# Mutating a minibinder against a nucleoside phosphorylase

The target is the pyrimidine/purine nucleoside phosphorylase of Cedecea davisae.

Target sequence: MSELFIFEGTHIFFDGKVVLRDFYQKDIKVTMGFMAKGEFKWLAEKTERFFILSGRADFIVGSDVISAYPQSEIIIPEGSVFSVQVSEPLDYRCFYG

Starting binder sequence: EIKPEEIITPNGILLLVANREEAEEVIRRVLDGSLPEYSRKFRYEKVEYDEETGEAYIYLRRR

In silico complex, binder last:
């Protein structure tokens, strides 16, 4: 028996450049995500909290630029459209709500 | 050729195009299967228009 994470699915965008692996832990969604080098636009339908495991990127939220690097944390408010400009392939965890 | 801006959402993808004419064409192609990279993975859900800019936001939901 394992109740720590219940796998929900894998979602692949842009020919493998963005890969999301979604899990649930006690009804809390967690995404283990990967973004290759490139630029990707996102919509945060709920507040998103990114924990960066490896890589480098800039998160662009309106006029704000937030640097992402290993062990950094980025919080994106609900309703935000934001861009992620990845300079080194980015591995991260994302929590919602 | 119409090249939508692609925006990832938690439940799918959002396609941003310049105007209603482009949106109607993209939606038609998603629905008739002539854009298989979208049609196979997503279902058309709705479109919203920005009245100030005329831009269209096409919501596609993951299958």
């Amino acid at each position: 028996m394992s109740e720590l994470f219940i796998f929900e699915g894998t979602h692949i965008f842009f020919d493998g450049k963005v890969v999301l692996r979604d899990f649930y832990q006690k009804d809390i969604k967690v995404t283990m995500g990967f973004m290759a080098k490139g630029e990707f636009k996102w919509l945060a339908e709920k507040t998103e909290r990114f924990f960066i495991l490896s890589g480098r990127a800039d998160f662009i939220v309106g006029s704000d630029v937030i640097s992402a690097y290993p062990q950094s944390e980025i919080i994106i408010p609900e309703g935000s459209v934001f861009s992620v400009q990845v300079s080194e392939p980015l591995d991260y965890r994302c929590f919602y709500g | 050729e119409i090249k939508p801006e692609e925006i990832i959402t938690p439940n799918g993808i959002l396609l941003l195009v310049a105007n209603r004419e482009e949106a109607e064409e993209v939606i038609r192609r998603v629905l008739d299967g002539s854009l298989p990279e979208y049609s196979r993975k997503f279902r058309y859900e709705k479109v919203e228009y920005d009245e100030e800019t005329g831009e269209a936001y096409i919501y596609l939901r993951r299958r």

Every structure and binding effect described here is predicted by computer rather than measured.

## Trial 1: E5P+I7Y+P10Y

What is the call on E5P+I7Y+P10Y in the starting binder: keep, cut, or indifferent?

Prediction: Cut; binding worsens. Neither design can be placed reliably on the target, so contacts cannot explain the difference. Proline removes a backbone NH and may disturb the binder's first strand, but the three mutations cannot be judged separately. The starting design remains the template, the design on which the next mutation is made.

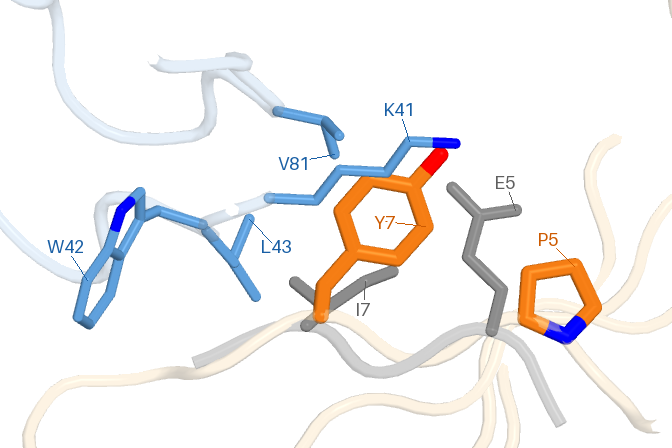
I7Y and E5P with target K41, W42, L43 and V81, showing old side chains in gray, new ones in orange and target residues in blue. Dashes in these pictures mark polar contacts in a single prediction; only those that persist from model to model count as bonds in the text.

## Trial 2: R62Y

Would R62Y likely compromise the binder's hold on the target?

Prediction: Unlikely; the hold would probably tighten greatly. With arginine at this position in its fourth strand, the binder has no dependable placement. With tyrosine it settles onto the target, the new ring lying against target H11 and F13. A broad aromatic side chain plausibly suits these rings better than a flexible, charged one. R62Y enters the template.

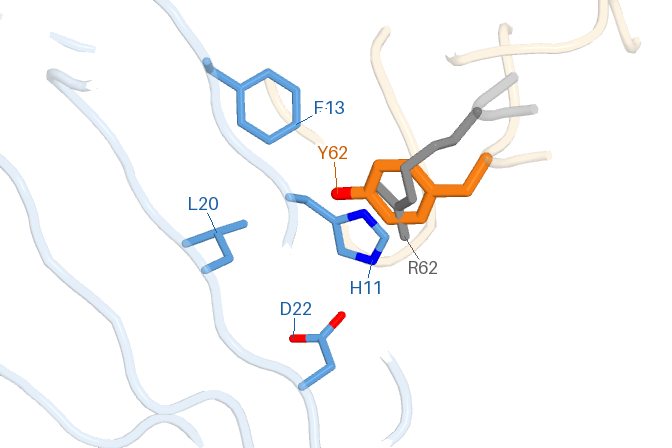
R62Y beside target H11, F13, L20 and D22.

## Trial 3: T9M

Which binds the target more strongly, T9M or the template?

Prediction: The variant appears stronger. Threonine, in the binder's first strand, contacts target L43, while methionine keeps that contact and also reaches target E45. Its longer, nonpolar side chain probably covers more of the surface there. Nearby, binder N11 gains a hydrogen bond to target K29, which may also help. T9M is carried forward.

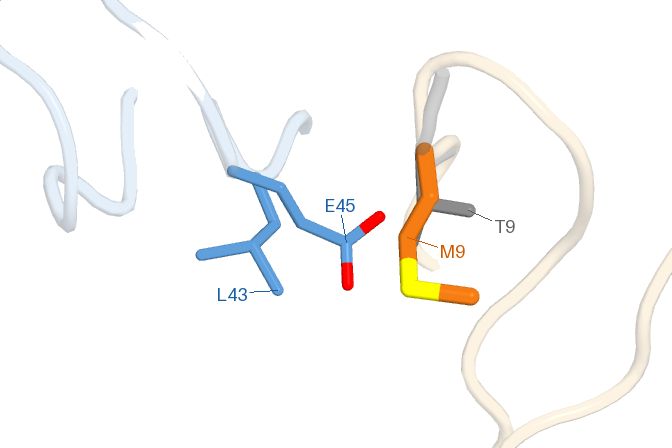
T9M with target L43 and E45.

## Trial 4: E6Y

Should E6Y be kept or cut, or is it indifferent?

Prediction: Cut; binding weakens. Glutamate and tyrosine at this first-strand position both rest against target F14, so the contacts do not account for the decline. Offering an aromatic partner to a target ring is evidently no guarantee of a gain. The template keeps E6.

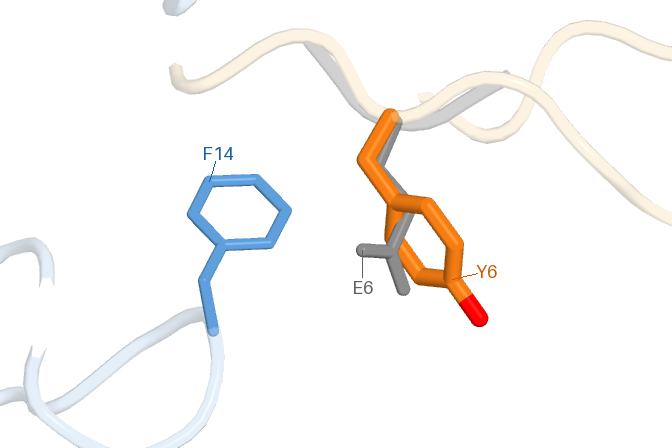
E6Y next to target F14.

## Trial 5: I8W

Is I8W likely to loosen the binder's grip?

Prediction: Yes, and severely. Binder I8 nestles among target F13, F14, V18 and W42, while its backbone hydrogen-bonds to the backbones of target K41 and L43, as paired strands do. With tryptophan, the binder can no longer be positioned with confidence. The large indole probably overfills this hydrophobic site and pushes the strands apart. I8 stays.

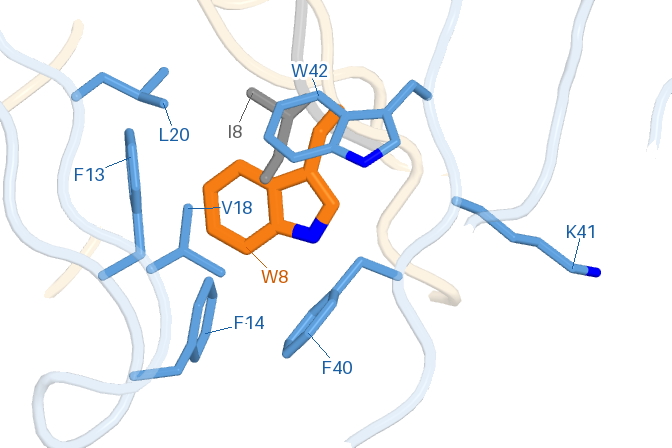
I8W among target F13, F14, V18, L20, F40, K41 and W42.

## Trial 6: N11L

How does N11L compare with the template in binding strength?

Prediction: The template binds far more strongly. N11, in the loop after the binder's first strand, hydrogen-bonds to target K29. Leucine has no polar side-chain group and only grazes that lysine, and binder P10 also loses its contact with target E45. Asparagine often suits tight turns, so a change in loop shape could matter as much as the missing bond. N11L is discarded.

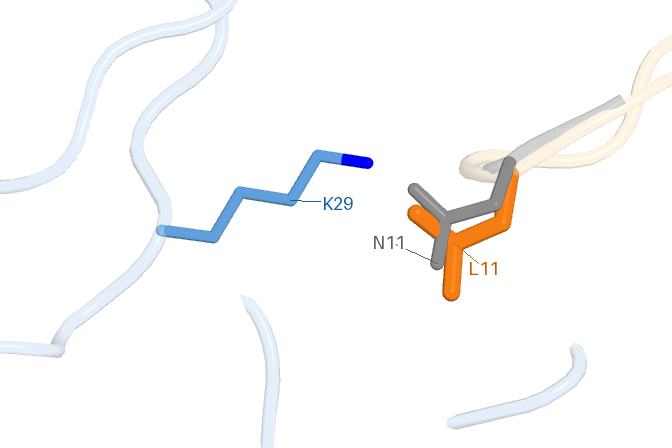
N11L near target K29.

## Trial 7: I7Q+P10S+K41Q

What is the call on the binder mutations I7Q+P10S+K41Q: keep, cut, or indifferent?

Prediction: Keep; binding improves. At first-strand position 7, glutamine retains isoleucine's contacts with target K41 and W42 but trades target L43 for V81. In the loop, serine preserves proline's backbone hydrogen bond to target K29 and its contact with target Y96, while giving up target E45. Binder position 41, in the second helix, only skims target I12 before and after.

Elsewhere, binder F42 comes to rest on target F13, and binder N11 loses its hydrogen bond to target K29, so that bond seems dispensable. The interface may have resettled slightly, but no single mutation can take the credit. All three join the template.

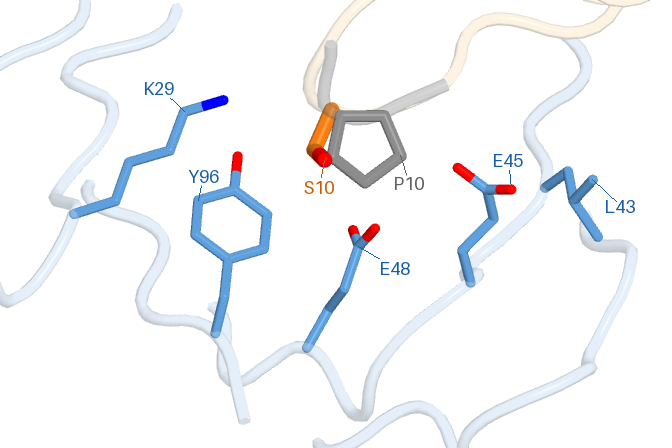
P10S with target K29, L43, E45, E48 and Y96.

## Trial 8: R61N

Would R61N compromise the hold on the target?

Prediction: Yes, probably by a wide margin. R61, in the binder's fourth strand, forms a salt bridge with target E45. Asparagine is shorter and uncharged, and makes no lasting contact with the target. Losing the charge pair is the likely cause, and the template retains R61.

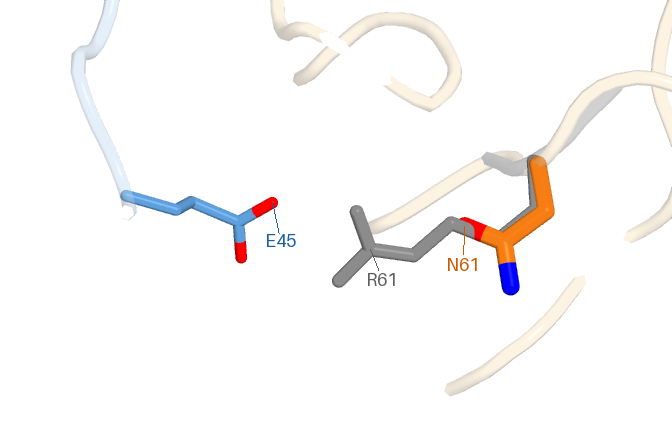
R61N opposite target E45.

## Trial 9: L14V

Between L14V and the template, which is the stronger binder?

Prediction: The template binds more strongly. Leucine and valine at this second-strand position both merely brush target L43, but in the variant binder Q7 loses contact with target W42. The effect may be indirect, with the smaller side chain giving less support to the binder's neighbouring first strand. L14 stays.

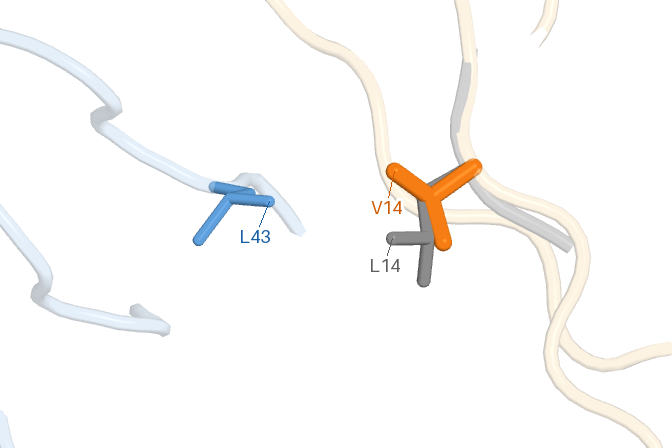
L14V beside target L43.

## Trial 10: I13L

Is I13L one to keep, one to cut, or a matter of indifference?

Prediction: Indifferent; binding is about flat. Both side chains lie against target F13 from the binder's second strand. They match in size and hydrophobicity, and this contact appears to tolerate their different branching. The template continues with I13.

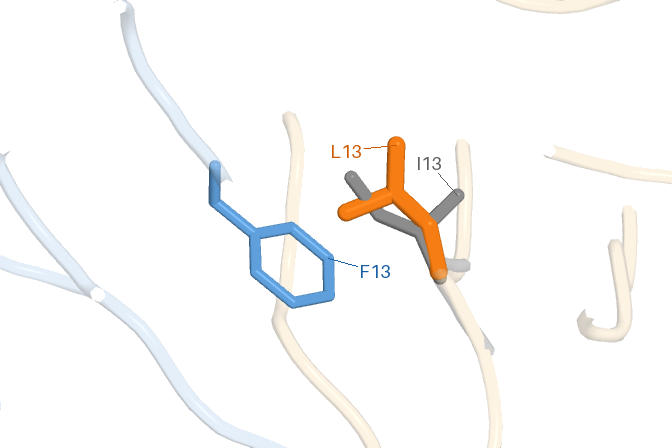
I13L against target F13.

## Trial 11: M9Q+N11F+L14I

Would M9Q+N11F+L14I likely weaken the binder's hold?

Prediction: Yes, drastically. In the template, M9 lies against target L43 and E45, N11 lightly touches target K29 and E45, and L14 grazes target L43. The variant has no trustworthy placement. It makes position 9 polar and, like N11L, puts a hydrophobic residue in the loop. Either could hurt, as could the changed branching at 14, but the blame cannot be divided. None is carried forward.

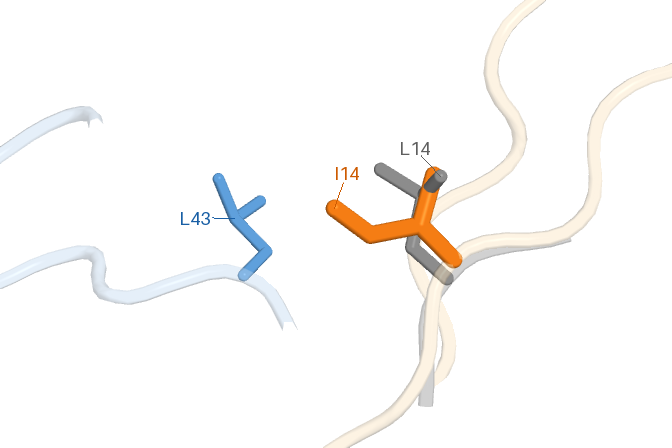
L14I near target L43, with the variant overlaid on the template's pose.

## Trial 12: I8L

Set I8L against the template: which binds more strongly?

Prediction: The template does. Leucine keeps isoleucine's contacts with target F13, F14, V18 and W42, and the backbone hydrogen bonds to target K41 and L43. Its neighbours fare less well: binder E6 parts from target F14, and binder Q7 from target W42. Isoleucine branches close to the backbone and favors strand geometry, so it may hold this stretch in better alignment. I8 is retained.

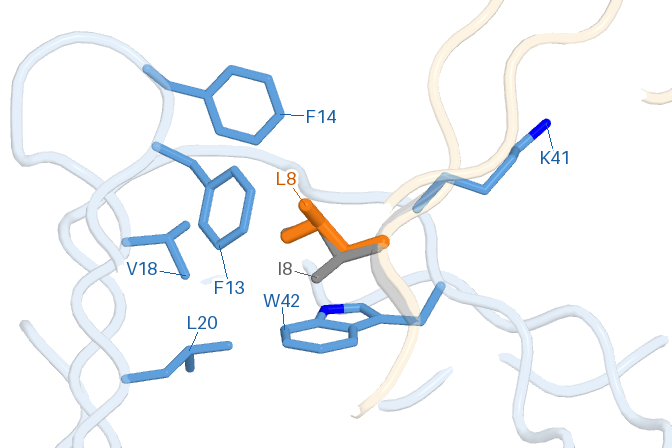
I8L surrounded by target F13, F14, V18, L20, K41 and W42.

## Trial 13: Q7W

What is the verdict on Q7W: keep, cut, or indifferent?

Prediction: Indifferent; binding hardly moves. Glutamine touches target K41, W42 and V81, and tryptophan keeps K41 and V81 while losing W42. This first-strand position seems to have room for a bulky ring without profiting from it. The result also suggests that losing the W42 contact does not by itself explain the declines with L14V and I8L. Q7 stays in the template.

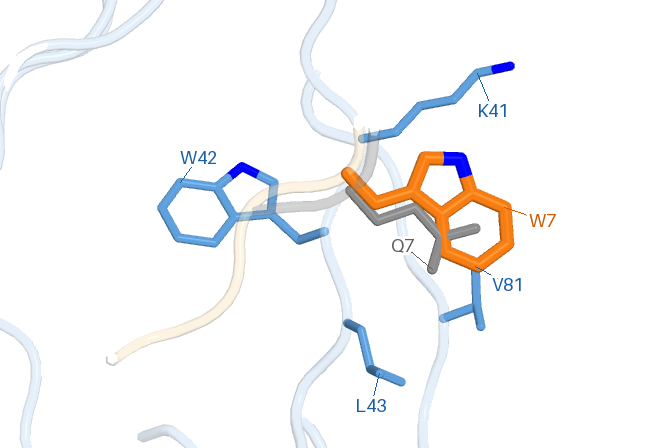
Q7W with target K41, W42, L43 and V81.

## Trial 14: R61H

Is R61H likely to compromise the hold on the target?

Prediction: Yes, heavily. Arginine's salt bridge to target E45 disappears, and histidine finds no stable partner on the target. Histidine is shorter and mostly uncharged at neutral pH. Together with R61N, this suggests that the position needs reach and positive charge, and that polarity alone is not enough. R61 remains.

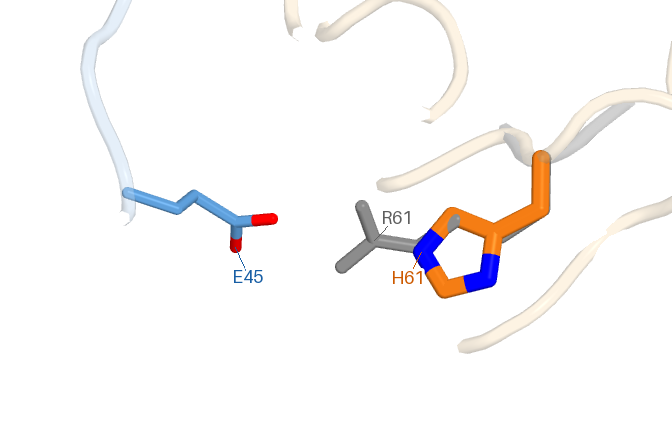
R61H facing target E45.

## Trial 15: I8W

Now that the template carries I7Q+P10S+K41Q, which binds more strongly, the template or its I8W variant?

Prediction: The template, by far. Isoleucine still sits among target F13, F14, V18 and W42, with its backbone bonded to target K41 and L43, and tryptophan again leaves the binder's placement uncertain. The changes on either side have apparently made no room for so large a ring. I8W is set aside again.

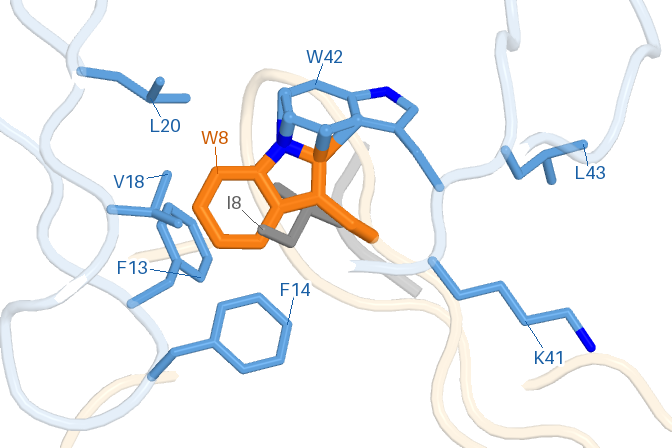
I8W with target F13, F14, V18, L20, K41, W42 and L43.

## Trial 16: Y62H

Keep, cut, or indifferent: where does Y62H fall?

Prediction: Cut; binding worsens sharply. Histidine touches target H11 and F13, just as tyrosine does, although binder Q7 loses target W42. The contacts alone do not explain so large a drop. The smaller, more polar ring may cover the patch less well, which would fit the poor showing of arginine here. The template keeps Y62.

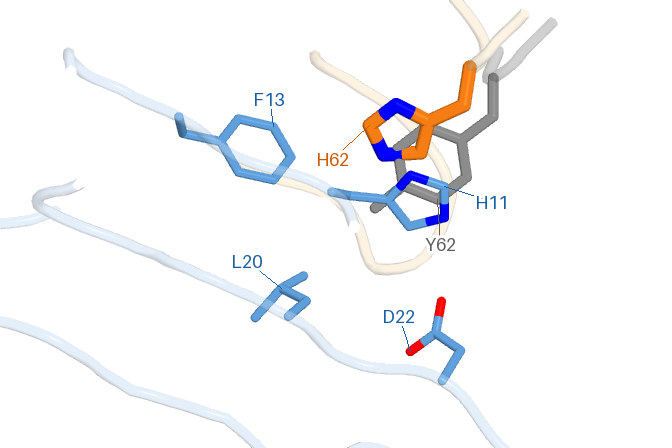
Y62H beside target H11, F13, L20 and D22.

## Trial 17: I13A

Would I13A likely loosen the binder's hold?

Prediction: Yes, very much so. Isoleucine leans on target F13, whereas the alanine variant cannot be placed reliably at all. Since leucine serves about equally well, the position probably needs hydrophobic bulk that a lone methyl group cannot supply, whether to cover F13 or to steady the binder's own strands. I13 stays.

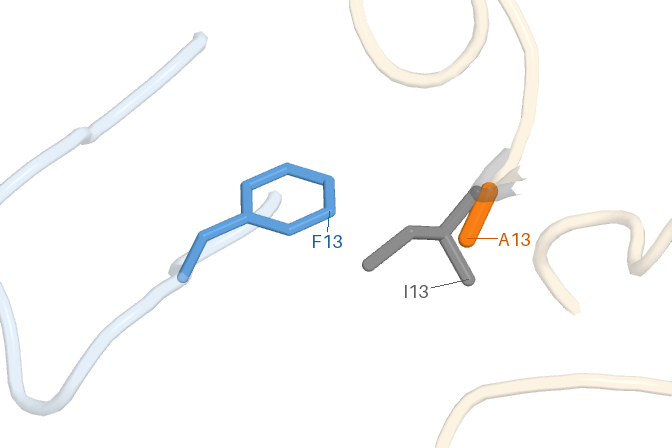
I13A near target F13, with the variant superimposed on the template's pose.

## Trial 18: E5K+Q7E+I13T

How does E5K+Q7E+I13T rank against the template?

Prediction: The template binds far more strongly. Its E5 lies along target K41 and forms a salt bridge with it, Q7 touches target K41, W42 and V81, and I13 meets target F13. The variant has no well-defined position on the target. E5K would turn a charge attraction into repulsion, Q7E adds a negative charge, and I13T reduces hydrophobic bulk. Their separate effects are unknown, and none is adopted.

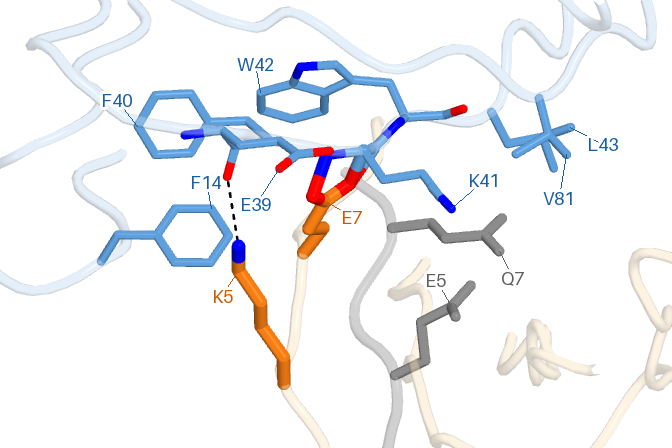
Q7E and E5K with target F14, E39, F40, K41, W42, L43 and V81.

## Trial 19: Y59F

What is the call on Y59F: keep, cut, or indifferent?

Prediction: Indifferent; binding is essentially unchanged. From the binder's fourth strand, either ring makes only glancing contact with target L43 and E45. The tyrosine hydroxyl, which is all that distinguishes them, seems to contribute little. The template keeps Y59.

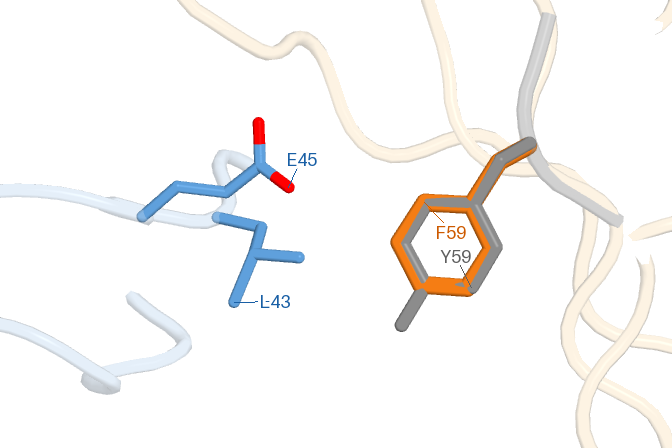
Y59F near target L43 and E45.

## The design with I7Q+T9M+P10S+K41Q+R62Y

The best design overall is the template established in trial 7. It is predicted to bind far better than the starting design, and its interface is modelled with confidence.

Final binder sequence: EIKPEEQIMSNGILLLVANREEAEEVIRRVLDGSLPEYSRQFRYEKVEYDEETGEAYIYLRYR

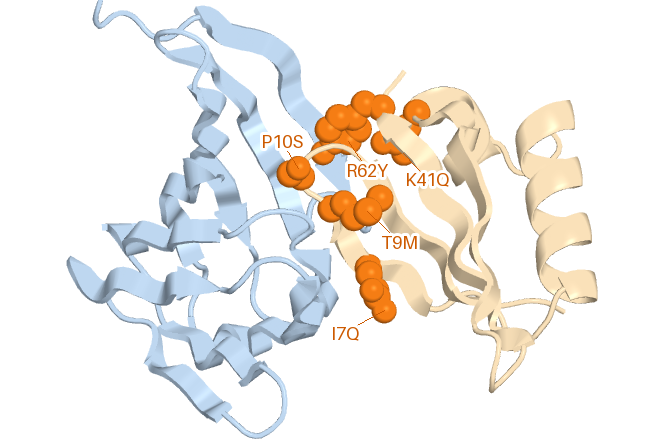
The whole final complex, with the target in pale blue, the binder in pale orange and the side chains that differ from the start as orange spheres.

## What does this target want from a binder?

The predictions favor a binder strand that pairs with the target's backbone at K41 and L43 and sets an isoleucine, here I8, among target F13, F14, V18 and W42. The fit looks exacting: leucine is worse and tryptophan much worse.

They also favor nonpolar cover for target F13. Binder position 13 takes isoleucine or leucine but not alanine, and binder F42 adds further contact. Binder position 62, which spans target H11 and F13, does far better with tyrosine than with arginine or histidine.

Around target E45, the preferred residues are arginine at binder position 61, for a salt bridge that neither asparagine nor histidine can replace, and methionine at 9, which also covers target L43. Binder E5 forms a salt bridge with target K41, though it was never changed alone. Binder S10 contacts target Y96 and bonds through its backbone to target K29.

The predictions argue against tyrosine at binder position 6, leucine at 11 and valine at 14, even though the last two positions sit at the fringe of the final interface. There is more freedom at binder position 7, where glutamine and tryptophan perform alike, and at 59, where tyrosine and phenylalanine do.